# Shaping a minibinder against a HEPN domain-containing protein

The surface this binder covers is mostly helical. Glycines and an alanine leave shallow spaces among larger hydrophobic side chains, with polar and charged residues around them. It belongs to a HEPN domain-containing protein from Pseudomonadota.

Target sequence, possibly one domain of the protein: MVSVHDLLTKARRASSSAALLLDDGDINGACNRAYYAMFDAARAALLASGAPVDPNVVRTHNGVIAAFGLHLVKTGRVQPEWGRALNRAQEIRQVADYTGDGVDMELAAWVVEQSRMFIQAIRAGFQIDAPEPADKSPRRPRP

Starting minibinder, 66 residues: MLTREEARNIVAAARRGEPVTKEELLAILRVLRGFTDEELTEEISKALVEWYLEDPEFFLDMFFGR

The two are predicted to dock like this:
């Protein structure tokens, strides 16, 4: 059973990997990891929302994008810009995976930053991954 | 089968307010966004068409915008 927190953990790791690949000049790898970060965060948001989605629909890229749009964007749970960003990231990933030379550094940097911002928006909007105590972990009491 | 140029022309016509059939809407999703038949189930297709009919400009911006 995949949890909301597990999906966001995967998403954060993939986004961090995307940033490392971008710094290494691996444009196609960066785009790939950035998109999969957003894909997992979108699945986390769908689970957290309780949306009644067919499990088979959310096993595919466009199934997740359609469900995210229909259940979260159309309903106002998520700002429209994140639906557009998810769809655009998937398009960029397809170009990167299959052509190898249609994506430049500026576009790769954009999608990597979108993946980071997307994850932050999902985490904040659905209160996922309760943060550690503010700024200092040792000795700060929990309320 | 629609070409990418023909699909873009349908999007442009839709943005001008020209009618788009259900079949045309699903076709441009397949051609321009890569939706597969497995992804466009009857339930999803109906919901996407209904969304388009309710708010065409928003739908077009979501799937075919910048």
């Amino acid at each position: 059973m995949v949890s909301v927190h597990d999906l966001l953990t995967k998403a954060r790791r993939a986004s961090s990997s995307a940033a490392l690949l971008l710094d290494d000049g691996d444009i196609n790898g960066a785009c790939n990891r950035a998109y999969y970060a957003m894909f997992d965060a979108a699945r986390a948001a769908l689970l957290a929302s309780g949306a009644p989605v067919d499990p088979n629909v959310v096993r595919t890229h466009n199934g997740v994008i359609a469900a995210f749009g229909l259940h979260l964007v159309k309903t106002g749970r998520v700002q429209p810009e994140w639906g557009r960003a998810l769809n655009r990231a998937q398009e960029i990933r397809q170009v990167a995976d299959y052509t190898g030379d249609g994506v430049d550094m500026e576009l790769a940097a954009w999608v990597v930053e979108q993946s980071r911002m997307f994850i932050q928006a999902i985490r904040a909007g659905f209160q996922i991954d309760a943060p550690e105590p503010a700024d200092k972990s040792p000795r700060r009491p929990r309320p | 089968m629609l070409t990418r140029e023909e699909a873009r022309n349908i999007v442009a016509a839709a943005r001008r307010g020209e009618p788009v059939t259900k079949e045309e809407l699903l076709a441009i999703l397949r051609v321009l966004r890569g939706f597969t038949d497995e992804e466009l189930t009857e339930e999803i297709s109906k919901a996407l068409v209904e969304w388009y009919l309710e708010d065409p400009e928003f739908f077009l911006d979501m799937f075919f915008g910048r």

Every structure and binding change described here is a computational prediction, not a laboratory observation. Each design is made from the best design so far and compared with it.

## E39N

The binder's loop residue E39 lies against target T60 and N62 and hydrogen-bonds to both. Is there any binding penalty from E39N?

Prediction: Yes, a penalty, so E39 stays. Asparagine keeps the bond to target T60 but only rests against N62. The shorter, neutral side chain probably cannot bridge these polar partners as glutamate does.

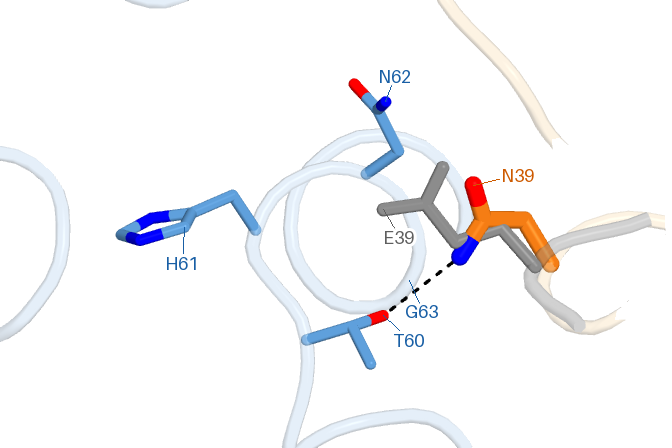
E39N, with the old side chain gray, the new one orange, and target T60, H61, N62 and G63 blue. Here and below, any dashes link polar atoms that lie close in one sampled model; the description keeps to bonds found in a majority of the models.

## W51N

On binder helix 3, W51 covers target G69, L70 and K74. Is this a worse binder after W51N?

Prediction: Yes, it binds far worse, and the swap is dropped. No reliable bound arrangement emerges. Glycine leaves room for a broad ring against the target helix, a space that small, polar asparagine likely cannot fill.

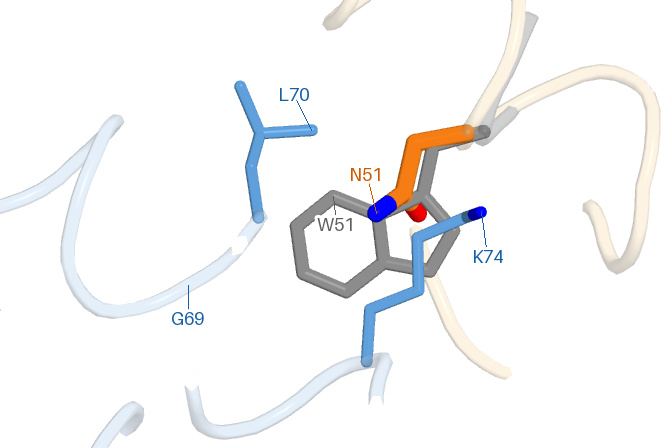
W51N laid onto the earlier design's pose, beside target G69, L70 and K74.

## F63W

F63, on binder helix 4, hydrogen-bonds through its backbone to target N87. In which direction does F63W push binding?

Prediction: Upward, making this the best design so far. Tryptophan settles against target I65, A66 and N87, suggesting that its larger ring reaches hydrophobic surface that phenylalanine misses. Elsewhere, binder R33 gains a hydrogen bond to target Q90, and binder D61 a salt bridge with target R84.

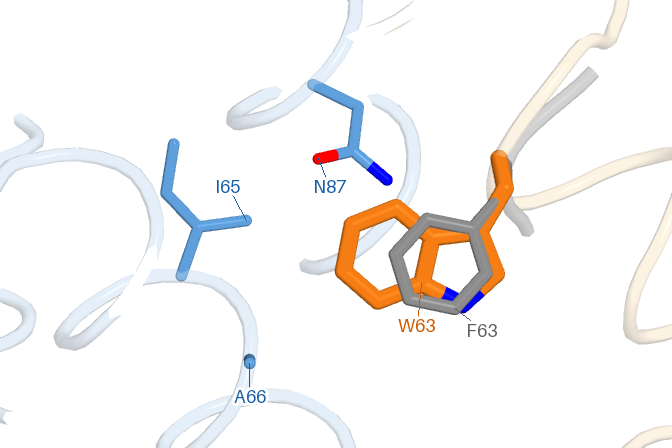
F63W beside target I65, A66 and N87.

## E39Q

Binder E39 still hydrogen-bonds to target T60 and N62. Suppose someone swaps in E39Q. Is that an upgrade for binding?

Prediction: No, a large downgrade, so glutamate remains. The binder can no longer be placed with confidence. Glutamine has glutamate's length, so reach alone seems insufficient: the charged carboxylate, a strong hydrogen-bond acceptor, probably matters.

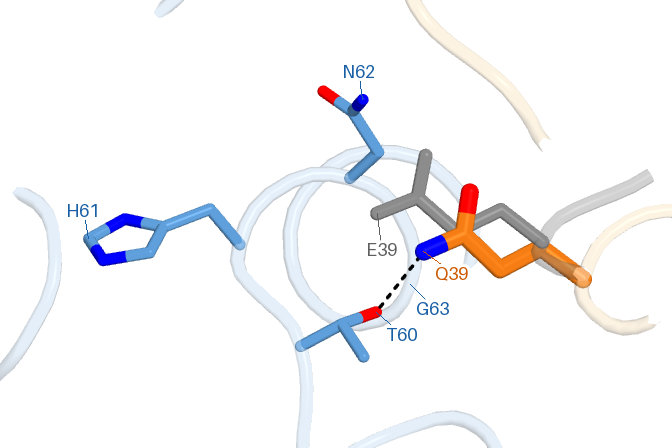
E39Q near target T60, H61, N62 and G63.

## A27S/F58Q

A27, on binder helix 2, has no lasting target contact, while F58, on helix 4, leans on target V73 and P80. Does A27S/F58Q carry a binding penalty?

Prediction: None; it's a bonus, and both swaps carry forward. Binder S27 stays off the target, and Q58 only grazes target V73, K74 and P80. Binder M62 gains contact with target G69, while binder D61 loses its salt bridge. These contacts do not readily explain the gain, and neither swap can take sole credit.

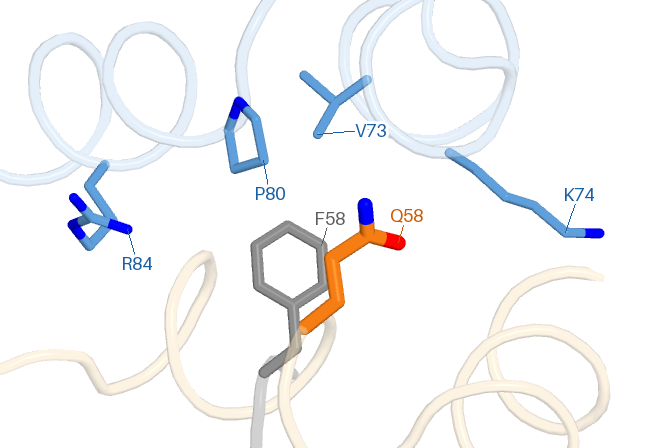
F58Q beside target V73, K74, P80 and R84.

## M62S

On binder helix 4, M62 touches target G69, V73 and G83, and its backbone hydrogen-bonds to target N87. Does M62S make a worse binder than the best design so far?

Prediction: Yes, a far worse one, so it is set aside. Serine keeps only the backbone bond. It is probably too small and polar to cover this nonpolar patch.

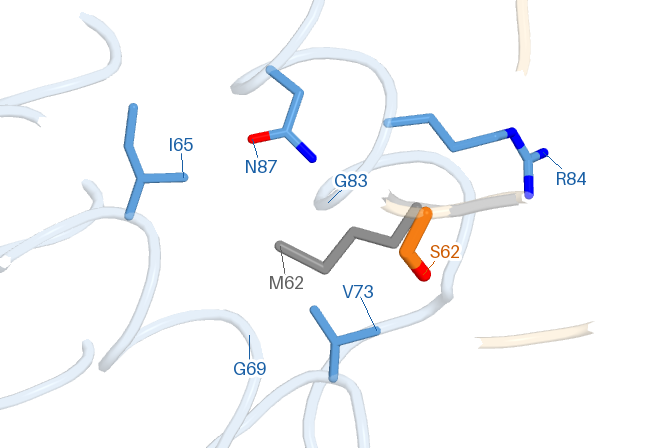
M62S among target residues including G69, V73, G83 and N87.

## F35N

The binder's loop residue F35 rests on target N62 and A66. Which way does F35N push binding?

Prediction: Steeply downward, and F35 stays. The variant has no dependable docked position. Asparagine presumably cannot replace the flat hydrophobic face that phenylalanine offers to the target's small alanine.

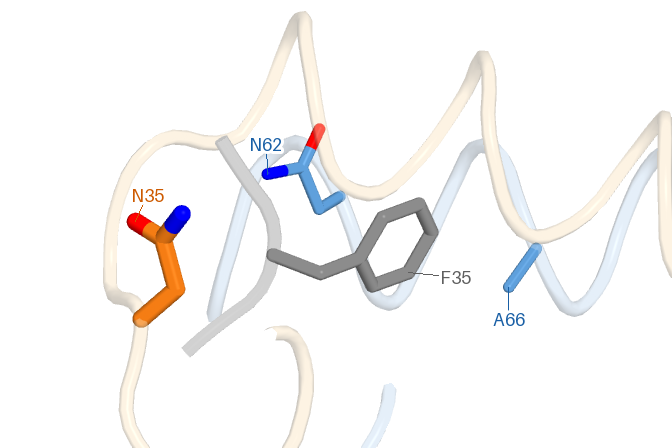
F35N laid onto the earlier design's pose, beside target N62 and A66.

## R33T/W51N

R33, on binder helix 2, hydrogen-bonds to target N62, N87 and Q90 and forms a salt bridge with E91. Binder W51 covers target G69, L70, V73 and K74. Would swapping in R33T/W51N upgrade binding?

Prediction: No, it is a large downgrade, and neither swap is kept. No trustworthy complex emerges. Threonine lacks arginine's reach and charge, but W51N is already very damaging alone, so the cost of R33T is unknown.

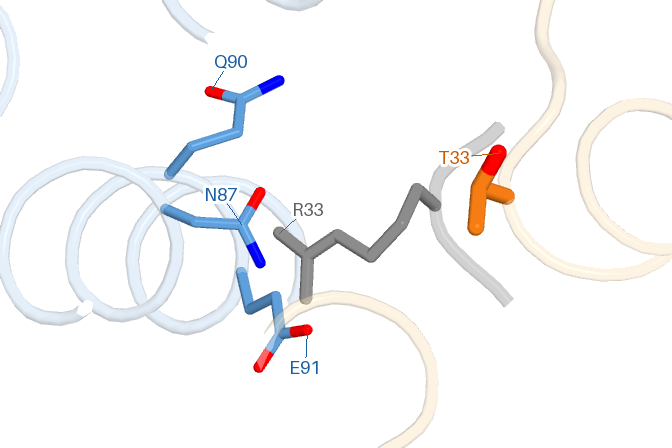
R33T near target N87, Q90 and E91.

## A47S

A47, on binder helix 3, sits against target L70. Any binding penalty from A47S?

Prediction: None to speak of, and no bonus either, so alanine stays. Serine also touches target L70, and its similar size likely lets it fit the same space.

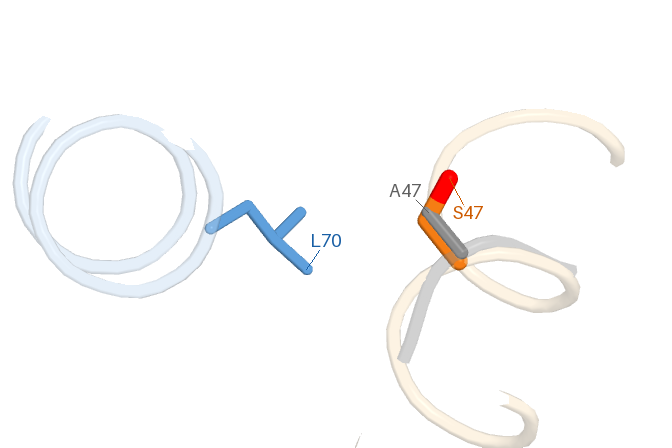
A47S beside target L70.

## I44K

Also on binder helix 3, I44 contacts target V57. Is the binder worse after I44K?

Prediction: Yes, it binds worse, and I44 remains. Lysine touches target L70 instead, and the backbone of binder R66 gains a hydrogen bond to target R84. Trading a branched hydrophobic side chain for a charge near nonpolar surface may cost more than that bond returns.

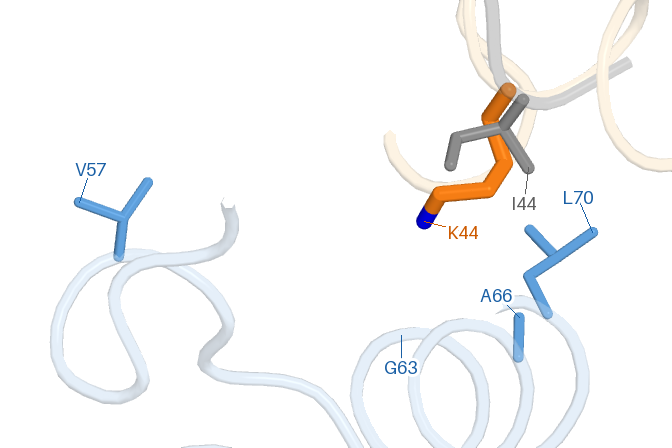
I44K with target V57, G63, A66 and L70.

## M62W

Binder M62 lies across target G69, V73 and G83. In which direction does M62W move binding?

Prediction: Sharply downward, so the swap is discarded. Tryptophan keeps those contacts and spreads onto target I65, F68 and N87, while binder W51 loses touch with target V73. The bulky ring may crowd the interface; touching more residues need not mean fitting better.

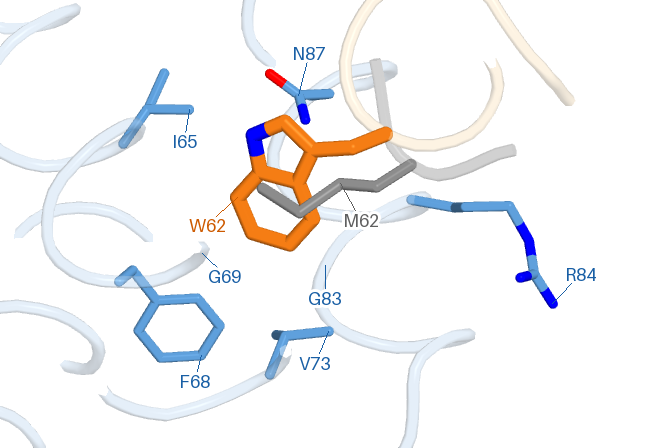
M62W among target residues including I65, F68, G69, V73 and G83.

## M62V

Binder M62 again starts against target G69, V73 and G83, with its backbone bonded to N87. Suppose M62V goes in. Is that an upgrade for binding?

Prediction: Yes, an upgrade, and it becomes the best design so far. Valine meets target P80 and G83 and keeps the backbone bond. Binder D61 regains its salt bridge with target R84, while binder R66 bonds through its backbone to R84 and rests on target R88. A compact hydrophobic side chain may let helix 4 seat more comfortably.

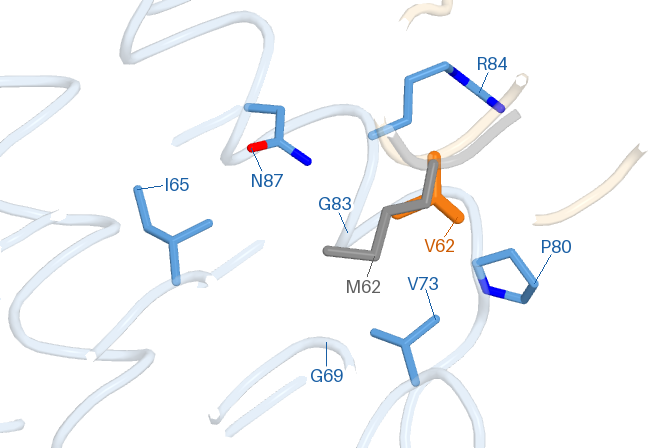
M62V among target residues including V73, P80, G83, R84 and N87.

## A47W

Binder A47 meets target L70 with just a methyl side chain. Does A47W bring a binding penalty?

Prediction: Yes, a heavy one, and alanine is retained. Tryptophan touches target L70 and H71, while binder R66 parts from target R88. Since serine is tolerated here, the likely trouble is bulk that disturbs how the binder sits.

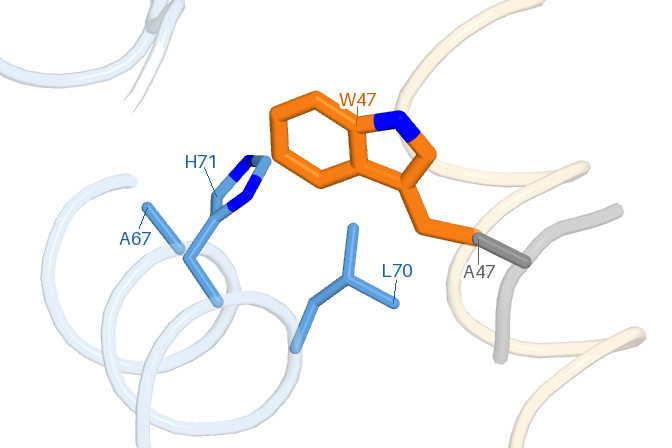
A47W beside target A67, L70 and H71.

## E39R/R66Q

Binder E39 hydrogen-bonds to target T60 and N62. The binder's last residue, R66, has a backbone bond to target R84 and lies against target R88, another positive charge. Is binding worse after E39R/R66Q?

Prediction: Yes, worse, so both swaps are dropped. Binder R39 scarcely brushes target N62. Binder Q66 still touches target R88 but loses the backbone bond, and binder W63 loses target A66. The missing bonds plausibly outweigh any relief from charge repulsion, though the swaps' effects cannot be separated.

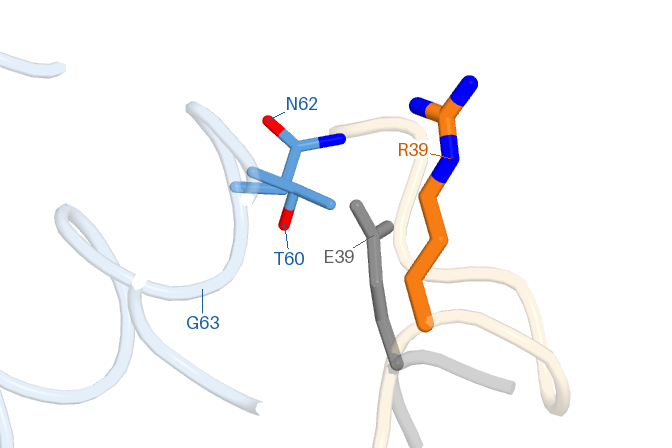
E39R near target T60, N62 and G63.

## E39Q/W51D

Binder E39 bridges target T60 and N62, and binder W51 spans target G69, L70, V73 and K74. Where does E39Q/W51D send binding?

Prediction: Far downward, and the pair is rejected. The binder finds no convincing placement. E39Q alone does similar harm in an earlier design, and aspartate is probably a poor substitute for a ring on hydrophobic surface.

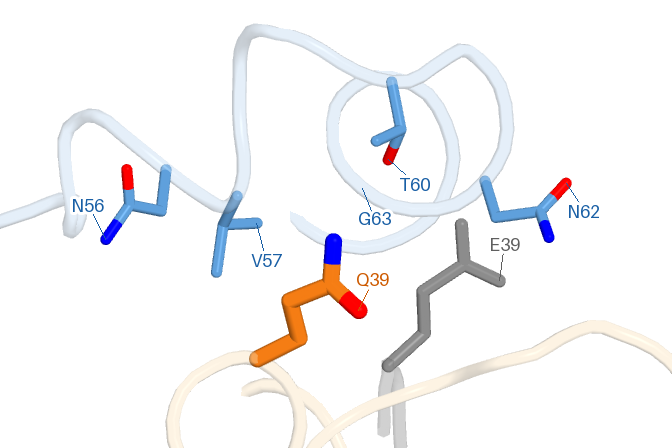
E39Q with target N56, V57, T60, N62 and G63.

## A47E/V62N

Binder A47 touches target L70, and binder V62 touches target P80 and G83. Suppose someone swaps in A47E/V62N. Would binding get an upgrade?

Prediction: No, a downgrade, so neither carries forward. Glutamate still meets target L70, but the new asparagine keeps only the backbone bond to target N87. Binder Q58 loses target P80, and binder D61 its salt bridge. Looser packing along helix 4 would echo M62S, although A47E may also contribute.

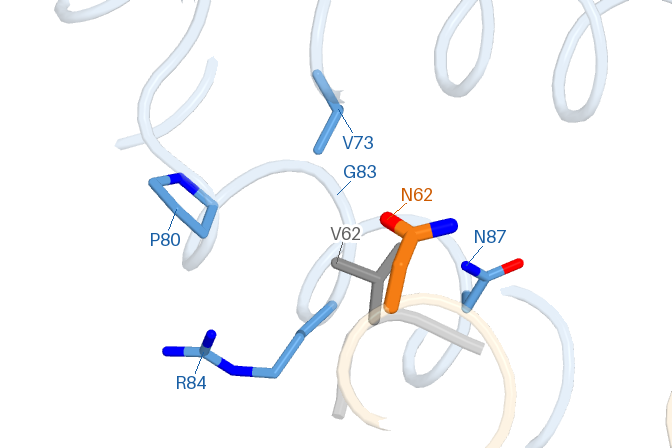
V62N beside target V73, P80, G83, R84 and N87.

## N9D/D55H

Neither N9, on binder helix 1, nor D55, in a binder loop, holds a persistent target contact. Any binding penalty from N9D/D55H?

Prediction: Yes, a large penalty, and both original residues stay. Neither replacement engages the target steadily, yet the binder shifts position and its R66 loses contact with target R88. Direct contacts do not explain this; an effect on the binder's shape or charge distribution is possible.

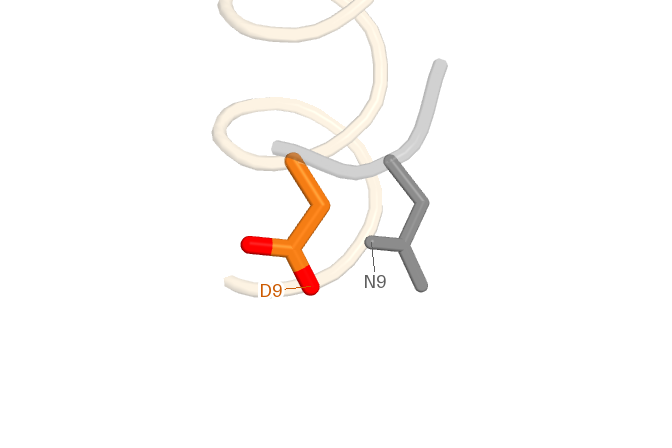
N9D with the old binder laid onto the new pose and no target residue close enough to draw.

## W63F/R66F

Binder W63 lies on target I65, A66 and N87, while binder R66 meets target R84 and R88. Does W63F/R66F bind worse than the best design so far?

Prediction: No, about the same, and the pair is not adopted. Binder F63 touches only target N87, but binder F66 spreads over target R84, N87, R88 and E91. Binder R33, E39 and I44 lose some contact. New packing and reduced repulsion at the binder's end may offset these losses.

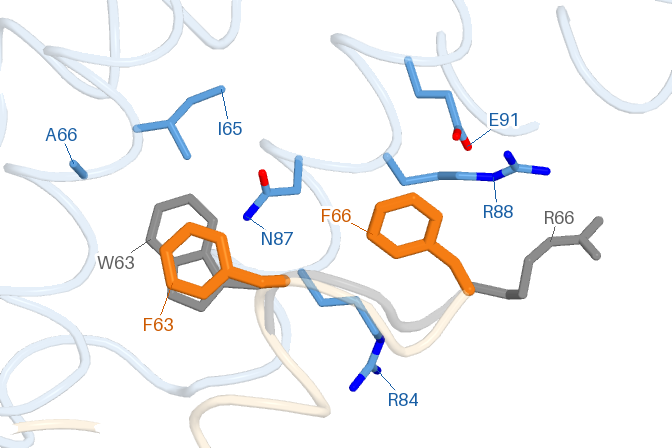
R66F and W63F with target I65, A66, R84, N87, R88 and E91.

## A47V/V62W

Binder A47 rests on target L70, and binder V62 on target P80 and G83. In which direction does A47V/V62W push binding?

Prediction: Strongly downward, so neither swap is kept. Binder V47 hardly meets target L70, while binder W62 reaches target I65, F68, G69, V73 and G83. Binder F35, L48 and W51 lose contact with target A66, L70 and V73, respectively. This resembles the crowding suspected for M62W, though A47V may share the blame.

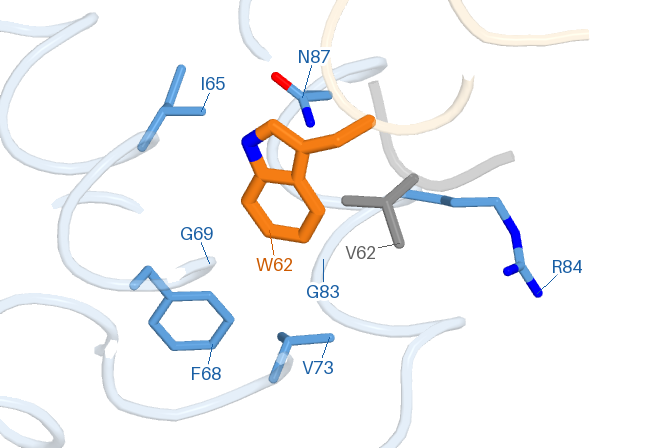
V62W among target residues including I65, F68, G69, V73 and G83.

## The final design: A27S/F58Q/M62V/F63W

The best design overall is predicted to bind far better than the start, and its interface is modelled with confidence.

Final sequence: MLTREEARNIVAAARRGEPVTKEELLSILRVLRGFTDEELTEEISKALVEWYLEDPEQFLDVWFGR

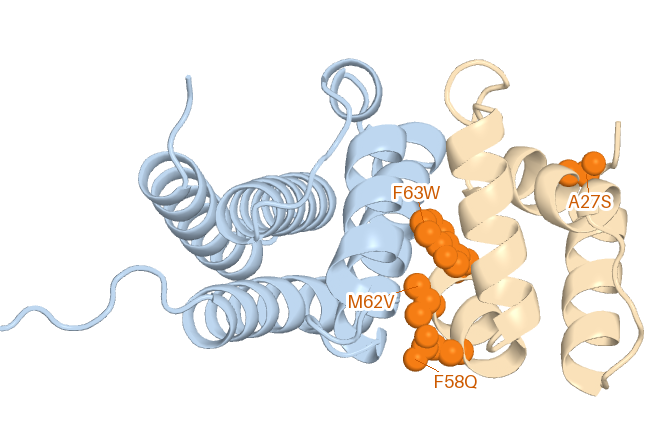
The final complex, with the target pale blue, the binder pale orange, and the side chains changed by A27S/F58Q/M62V/F63W as orange spheres.

## What this target wants from a binder

The predictions favor aromatic rings over the target's small and hydrophobic residues: binder F35 on target N62 and A66, binder W51 on target G69, L70, V73 and K74, and binder W63 on target I65, A66 and N87. Phenylalanine at binder position 63 does about as well when paired with F66.

Between the rings, they favor modest side chains. Binder position 47 suits alanine or serine against target L70, position 44 prefers isoleucine to lysine near target V57, and position 62 does best with compact, hydrophobic valine against target P80 and G83. Binder S27 and Q58 are favored as a pair, for unclear reasons.

Among polar contacts, the clearest preference is glutamate at binder position 39, bonded to target T60 and N62. The modelled interface also pairs binder R33, E54 and D61 with target E91, K74 and R84, respectively, though no design isolates these salt bridges.

The predictions argue against small polar replacements for binder F35 or W51, amides in place of E39, tryptophan at 47 or 62, and serine at 62. They also favor caution away from the interface, where swaps can still shift how the binder sits.